Designing a minibinder against a bacterial putative Se/S carrier protein

The target is a bacterial protein containing a putative Se/S carrier protein-like domain, and the sequence used may cover only part of it.

Target sequence: MTEYGVILFHTTSSVMRAEKLLTKADHTVKLIPTPRQFSSDCGIALRFDWSQYEQVKLVLDEARIETDAIHFLDTKRV

Starting minibinder, 85 residues: SDWEYYEDLSVEELRWLLRPLSRMIRSYRRRLRAARAALRRRREEEDEEEAEEIEETLERLLEYYNLAMAAYREKVRRERLRRNQ

A model of the two together, with the target as the first chain:
Amino acid sequence: MTEYGVILFHTTSSVMRAEKLLTKADHTVKLIPTPRQFSSDCGIALRFDWSQYEQVKLVLDEARIETDAIHFLDTKRV
Amino acid sequence: SDWEYYEDLSVEELRWLLRPLSRMIRSYRRRLRAARAALRRRREEEDEEEAEEIEETLERLLEYYNLAMAAYREKVRRERLRRNQ
Repeated sequence: MTEYGVILFHTTSSVMRAEKLLTKADHTVKLIPTPRQFSSDCGIALRFDWSQYEQVKLVLDEARIETDAIHFLDTKRV
Repeated sequence: SDWEYYEDLSVEELRWLLRPLSRMIRSYRRRLRAARAALRRRREEEDEEEAEEIEETLERLLEYYNLAMAAYREKVRRERLRRNQ
């Protein structure tokens, strides 16, 4: 069973930059509506495979992409 | 696949996704027009690269939008057919 995380952003530009880089790094990501339990400046977030958290975090940090937060996502709510 | 994700979403969830996608697409279309106008005036390499990046992002947004819209239309169609039986 796949577990997911969600990346929250401040701007849509950051969302799309992150989506491009993570896809190029061979990480499966999906654009999702920001889950209602989270507060965000942007209505769009990225869902990613939680097992890849460390690699995803490294890609974002190396590219200096500013994120609002990264959360584990309860699969009952997807 | 991307289709399987959107197929699993409810009609309401698809509406919530399509709304911000529509806003982003409109915004990027405006930005692309502005970038192309600047390129026509100055013909700088940086302006050309900026326009290409905006266009690429718009193409990806449209891919997401088209998948979500297709799933939405199919779910609405199936719901109508069930109610009319």

The target's site combined a helical face (T12, S13, M16, E19, K20, T23), strand residues including K30, L31, I32, P33, I44 and R47, and loop residues such as R36 and G43. The binder met it with an N-terminal loop and two helices.

All structures here were predicted, and every outcome was computed from them rather than measured. Each candidate was made from the running best, initially the starting design, and compared with it.

Candidate 1. With W to E at position 16 in the first helix and A to V at position 68 in the second, the design scored above the start. Binder W16 had packed against target R36, whereas E16 formed a salt bridge with that arginine and packed on target P33. Position 68 had no steady target contact in either form. Pairing opposite charges plausibly helped, although neither change was tested alone. Both were carried forward.

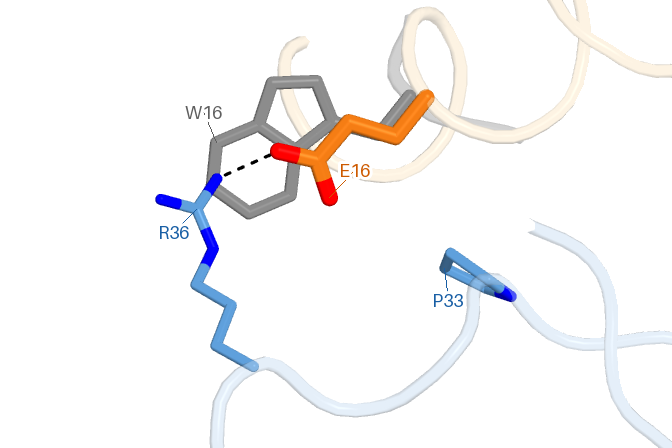
W to E at binder position 16 near target P33 and R36, with the old side chain gray, the new one orange and target residues blue. The close-ups each come from a single predicted structure, whose polar contacts are dashed; the text goes by what most predictions agree on, which may be fewer bonds.

Candidate 2. Changing D to L at position 2 and L to K at position 17 gave what was expected to be a much weaker binder, with no reliable pose. In the binder's loop, D2 had formed a salt bridge with target K30, while first-helix L17 had rested on target I32 and P33. Losing the charge pair or bringing a charge onto that nonpolar patch could each have been responsible.

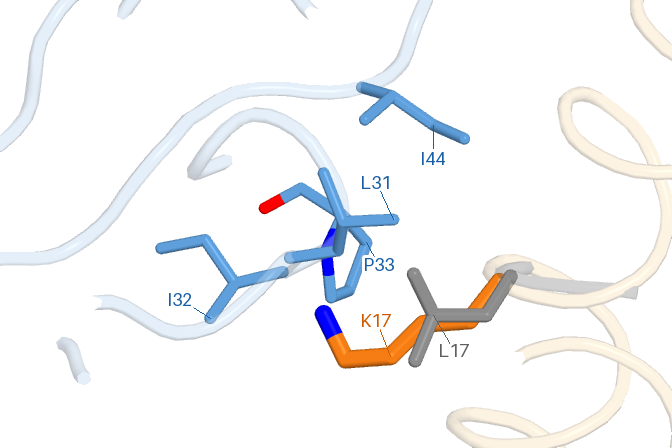
L to K at binder position 17, with target L31, I32, P33 and I44.

Candidate 3. R to V at position 60, in the second helix, scored far below the running best. Binder R60 had lain against target M16 and E19 and formed a salt bridge with the latter. Valine hardly reached either, and the pose moved. The position appeared to need arginine's length, its positive charge or both.

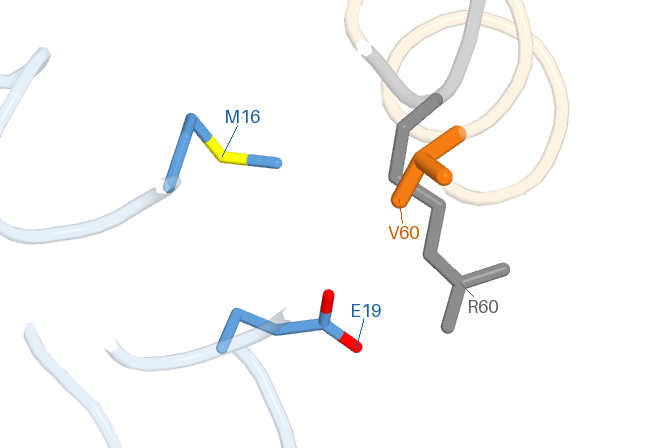
R to V at binder position 60, with target M16 and E19.

Candidate 4. L to M at position 17 was expected to make a weaker binder. Methionine kept leucine's packing on target I32 and P33 and also reached L31, but the salt bridge from binder E16 to target R36 disappeared. The flexible chain may have fitted the patch less snugly; an added contact was evidently no guarantee of improvement.

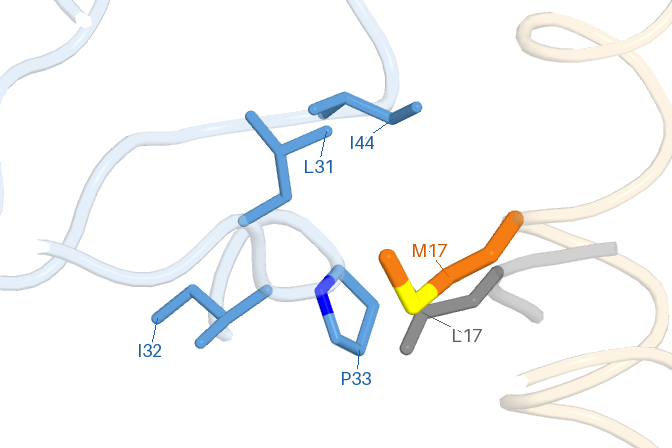
L to M at binder position 17, with target L31, I32, P33 and I44.

Candidate 5. L to I at position 17, paired with R to Q at position 60, fell far below the running best and could not be placed confidently on the target. Isoleucine branches closer to the backbone than leucine, which might have spoiled the fit on target I32 and P33. Glutamine lacks the charge for a salt bridge with target E19, so either change was a plausible cause.

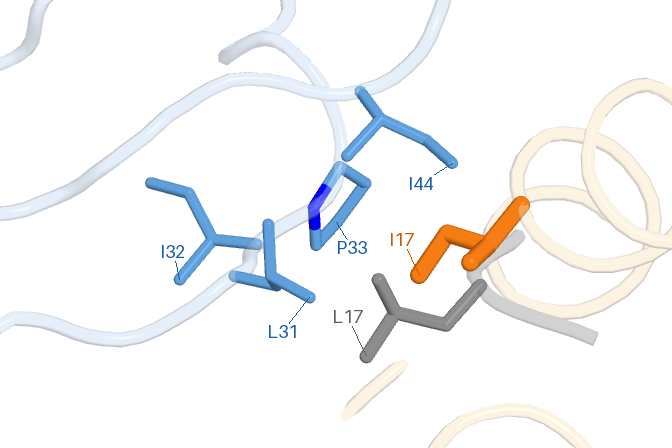
L to I at binder position 17, with target L31, I32, P33 and I44.

Candidate 6. S to A at position 22 and E to L at position 55 scored about level with the running best. These positions, in the first and second helices respectively, had no steady contact with the target before or after, which probably explained the tolerance. Neither change was kept.

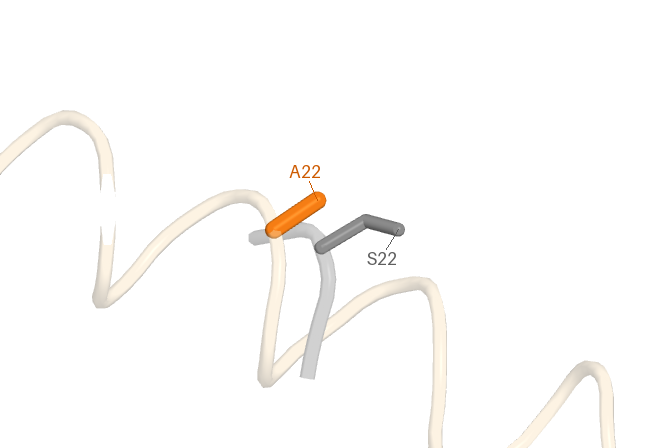
S to A at binder position 22, with no target residue close enough to be drawn.

Candidate 7. A design with Y to F at position 6 and L to Y at position 21 was expected to be a far weaker binder, and its pose was uncertain. Binder Y6, in the loop, had hydrogen bonded to the backbone of target L31, and phenylalanine has no hydroxyl to offer. First-helix L21 had packed on target I44, where a tyrosine may have been too bulky. The two effects could not be separated.

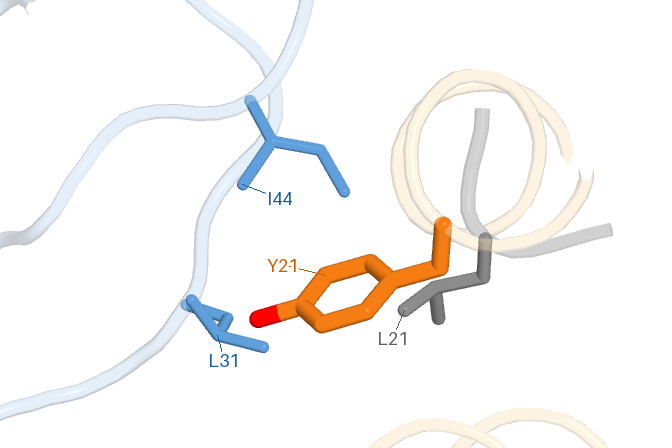
L to Y at binder position 21, with target L31 and I44.

Candidate 8. Together, E to V at position 16, R to K at position 23, M to A at position 24 and E to S at position 53 left the score essentially unchanged. Binder V16 only grazed target P33 and gave up the R36 salt bridge. Binder A24 kept target T12 but lost M16, and positions 23 and 53 lost faint contacts with target C42 and R17. Meanwhile, binder P20 gained packing on target G43. The lost contacts seemed dispensable in this combination, which was not kept.

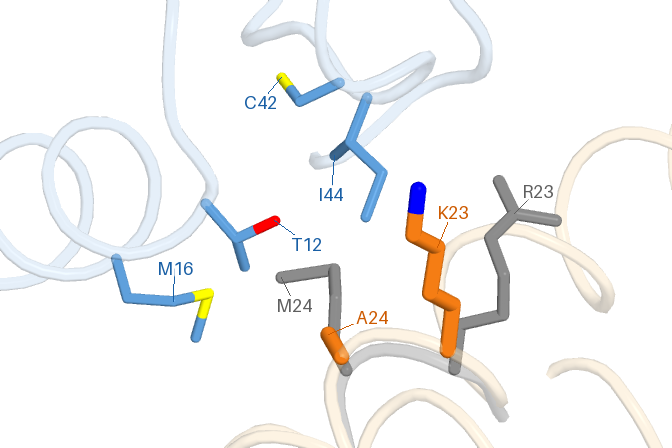
M to A at binder position 24 and R to K at position 23, with target T12, M16, C42 and I44.

Candidate 9. Y to W at position 6 and L to F at position 61 scored well below the running best, by a large margin. Binder W6 traded the hydrogen bond to target L31 for packing on I32 and P33, while second-helix F61 added target T12 to its M16 contact. The pose shifted, and the loop made new hydrogen bonds to target R47 and R36. However, binder L17 left target I32 and P33, and binder E16 lost its salt bridge, suggesting that the larger rings displaced a better arrangement.

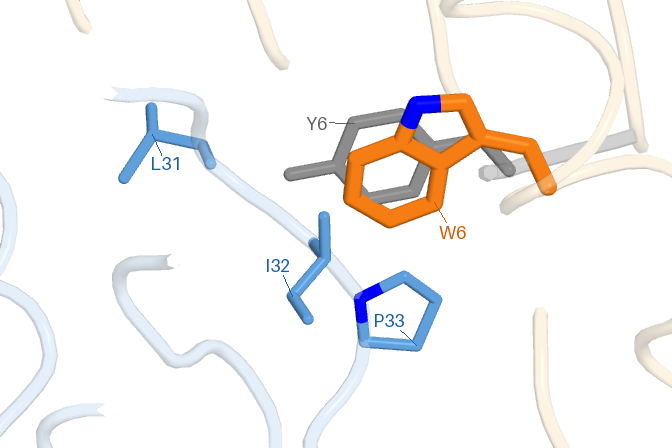
Y to W at binder position 6, with target L31, I32 and P33.

Candidate 10. After Y to W at position 64, a much weaker binder was expected, and no dependable pose emerged. From the second helix, binder Y64 had packed on target E19 and L31 while hydrogen bonding to E19. Tryptophan is aromatic too, but it is larger and holds its hydrogen-bond donor elsewhere. This spot seemed to require tyrosine's particular shape and hydroxyl.

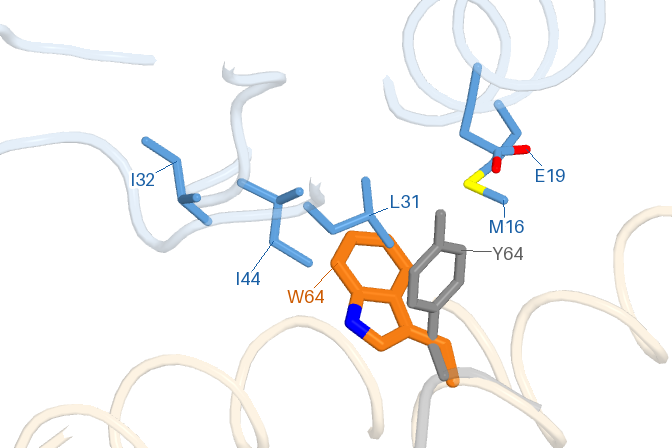
Y to W at binder position 64, with target M16, E19, L31, I32 and I44.

Candidate 11. R to N at position 23, in the first helix, made no real difference to the score and was not kept. Arginine had only brushed target C42, and asparagine made no steady contact. Binder M24 also lost its packing on target M16, as in candidate 8, again without apparent cost.

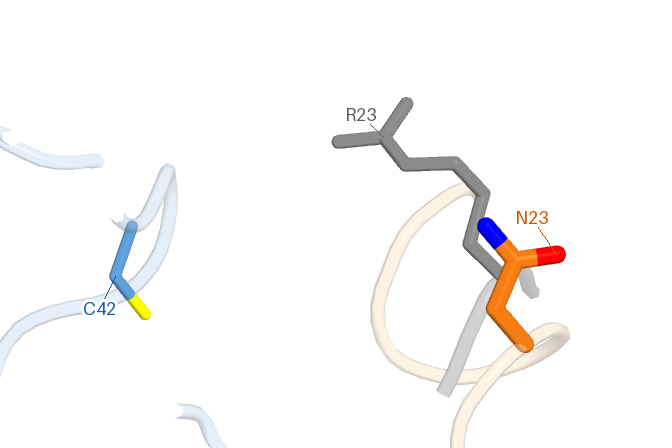
R to N at binder position 23, with target C42.

Candidate 12. Y to H at position 28, in the first helix, put the score far below the running best. Tyrosine had touched target T12 and S13 only lightly, and histidine had no steady contact. Elsewhere, binder L17 and L21 gained packing on target L31, while L21 left target I44. The helix may have settled differently, but the contacts did not clearly explain so large a drop.

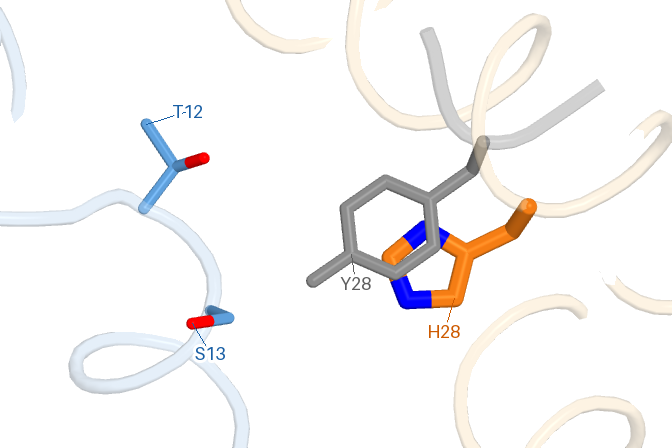
Y to H at binder position 28, with target T12 and S13.

Candidate 13. Combining E to L at position 16, L to M at position 21, M to R at position 24 and Y to W at position 64 gave a far weaker expected binder that lacked a trustworthy pose. The original residues had contacted target P33, R36, I44, T12, M16, E19 and L31. Tryptophan at 64 had already been damaging alone, so little could be learned about the other changes.

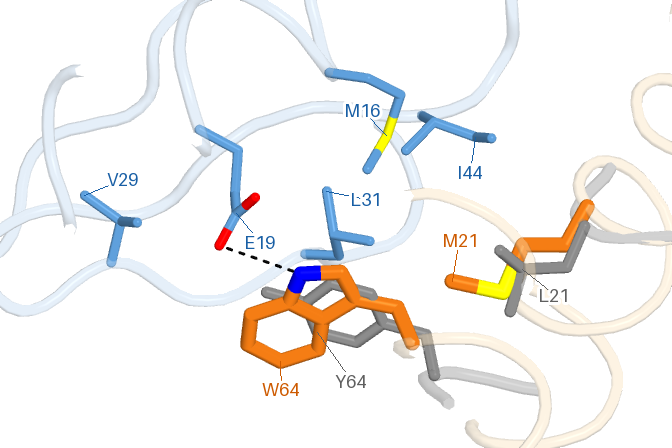
Y to W at binder position 64 and L to M at position 21, with target M16, E19, V29, L31 and I44.

Candidate 14. E to I at position 16, L to V at position 17, R to P at position 31 and Y to E at position 64 scored far below the running best, with no convincing placement. Binder E64 would have faced the like charge of target E19, and the shorter V17 might have underfilled the target's I32 and P33 patch. Proline could have distorted the first helix where binder R31 had grazed target S13, and I16 could not pair with target R36. No single cause could be assigned.

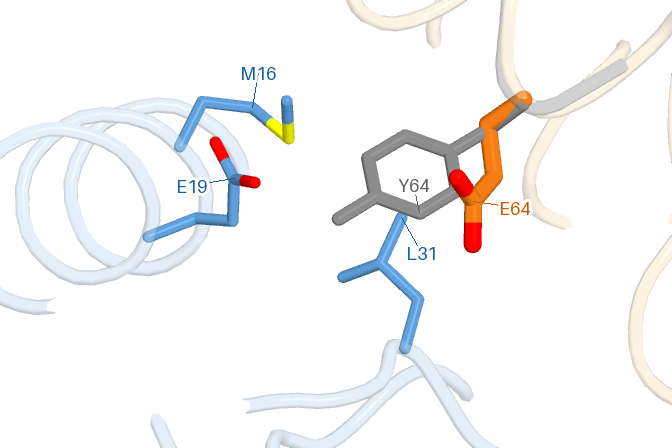
Y to E at binder position 64, with target M16, E19 and L31.

Candidate 15. With L to F at position 21, the binder was expected to be weaker. Phenylalanine retained target I44 and added L31, while binder M24 moved from target M16 toward I44. The ring may have crowded its neighbors, consistent with the poor result of the tyrosine-containing candidate 7.

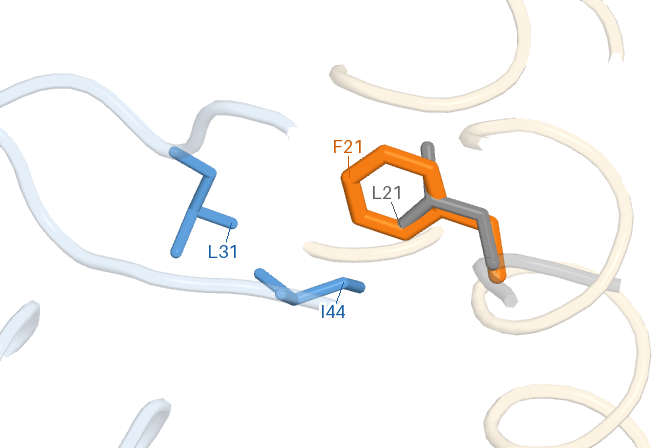
L to F at binder position 21, with target L31 and I44.

Candidate 16. I to Y at position 54, in the second helix, was expected to give a stronger binder. Neither residue made steady contact with the target, so direct contacts offered no explanation, though an effect on how the binder's helices sat was possible. This became the running best.

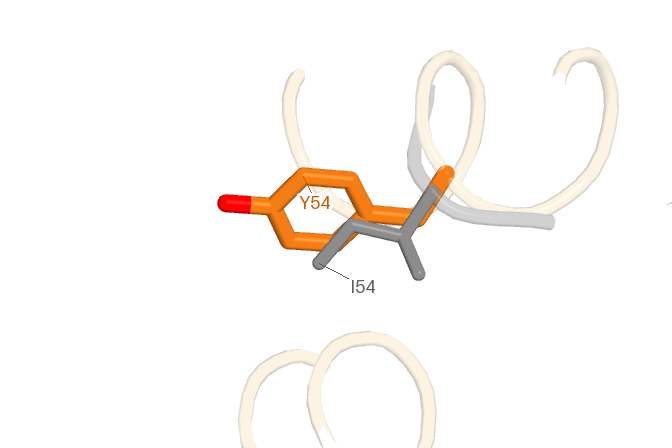
I to Y at binder position 54, with no target residue close enough to be drawn.

Candidate 17. Y to W at position 6, Y to T at position 28, R to K at position 60 and L to A at position 61 scored far below the new running best, leaving the pose unresolved. Binder Y6 had hydrogen bonded to the target L31 backbone, and Y28 by now did so to target S13. Binder R60 and L61 had both covered target M16. Lysine preserved the charge facing target E19, but that was not enough amid the other changes.

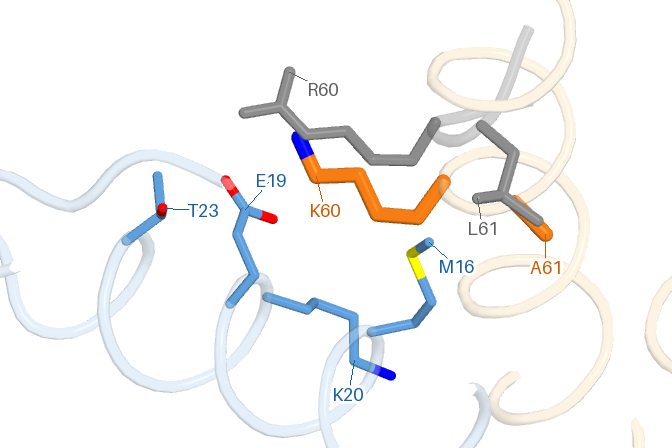
R to K at binder position 60 and L to A at position 61, with target M16, E19, K20 and T23.

Candidate 18. L to W at position 9 and P to Q at position 20 were together expected to make a much weaker binder. Loop position 9, previously without steady contact, now packed on target P33 and R36. In the first helix, Q20 barely met target G43, whereas proline had packed on target I44. The pose moved: binder E13 took over the R36 salt bridge from E16, Y6 lost its backbone hydrogen bond, and L17 left target I32. The tryptophan may have wedged the binder out of position.

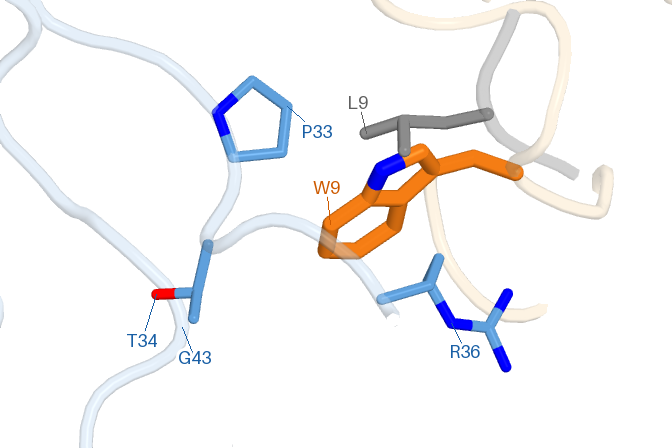
L to W at binder position 9, with target P33, T34, R36 and G43.

Candidate 19. Y to A at position 5, E to I at position 12, L to F at position 17 and P to Q at position 20 scored above the running best. Binder F17 added target L31 to the I32, P33 and I44 that leucine had covered by this stage, and Q20 packed on target G43 and I44. Binder I12 lost a faint touch on target R36. The small A5 kept only target K30, while binder Y6 took up target I32 and binder E4 paired with target R47. Binder D2 exchanged its K30 salt bridge for a backbone hydrogen bond, E16 lost its bridge, and L21 left target I44. A flat ring plausibly suited the nonpolar patch, but credit belonged to the whole set, which was kept.

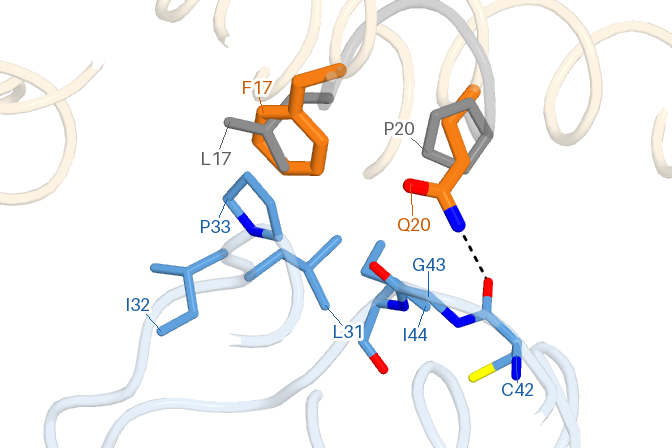
L to F at binder position 17 and P to Q at position 20, with target L31, I32, P33, C42, G43 and I44.

Candidate 19 was the best overall, carrying the changes from candidates 1 and 16 as well as its own. It scored far above the start, with a confidently predicted interface.

Final sequence: SDWEAYEDLSVIELREFLRQLSRMIRSYRRRLRAARAALRRRREEEDEEEAEEYEETLERLLEYYNLVMAAYREKVRRERLRRNQ

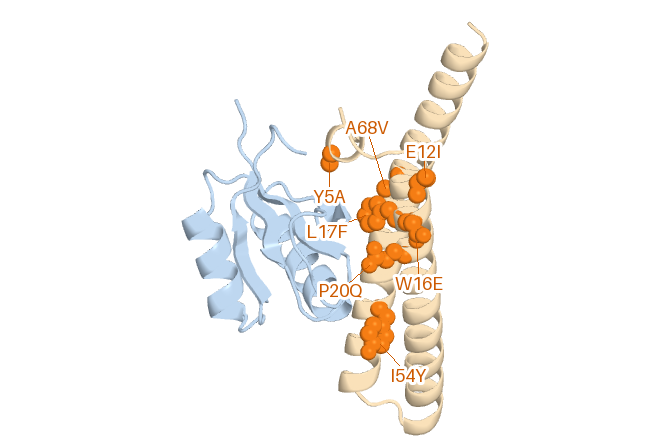
The final complex, with the target pale blue, the binder pale orange and side chains that differ from the start as orange spheres.

For this target, the predictions favored a nonpolar center with well-placed polar anchors. Binder F17 covered target L31, I32, P33 and I44, with Q20 alongside, while binder M24, T57 and L61 lay on target M16. The clearest requirements were a long, positive arginine at binder position 60 and a tyrosine at 64, both engaging target E19. Binder Y28 and L21 were also worth retaining, as probably was Y6 with its hydrogen bond to the target backbone.

Around the rim, binder glutamates 4, 13, 53 and 56 met target R47, R36 and K20, although the salt bridges to R36 and K30 proved changeable. Binder positions 22, 23 and 55 tolerated the replacements tried. The predictions disfavored aromatic rings at 21, tryptophan at 64, valine at 60 and methionine at 17. Designs with lysine at 17 or tryptophan at 6 or 9 also fared poorly, though always alongside other changes, and new contacts never paid off when the pose shifted.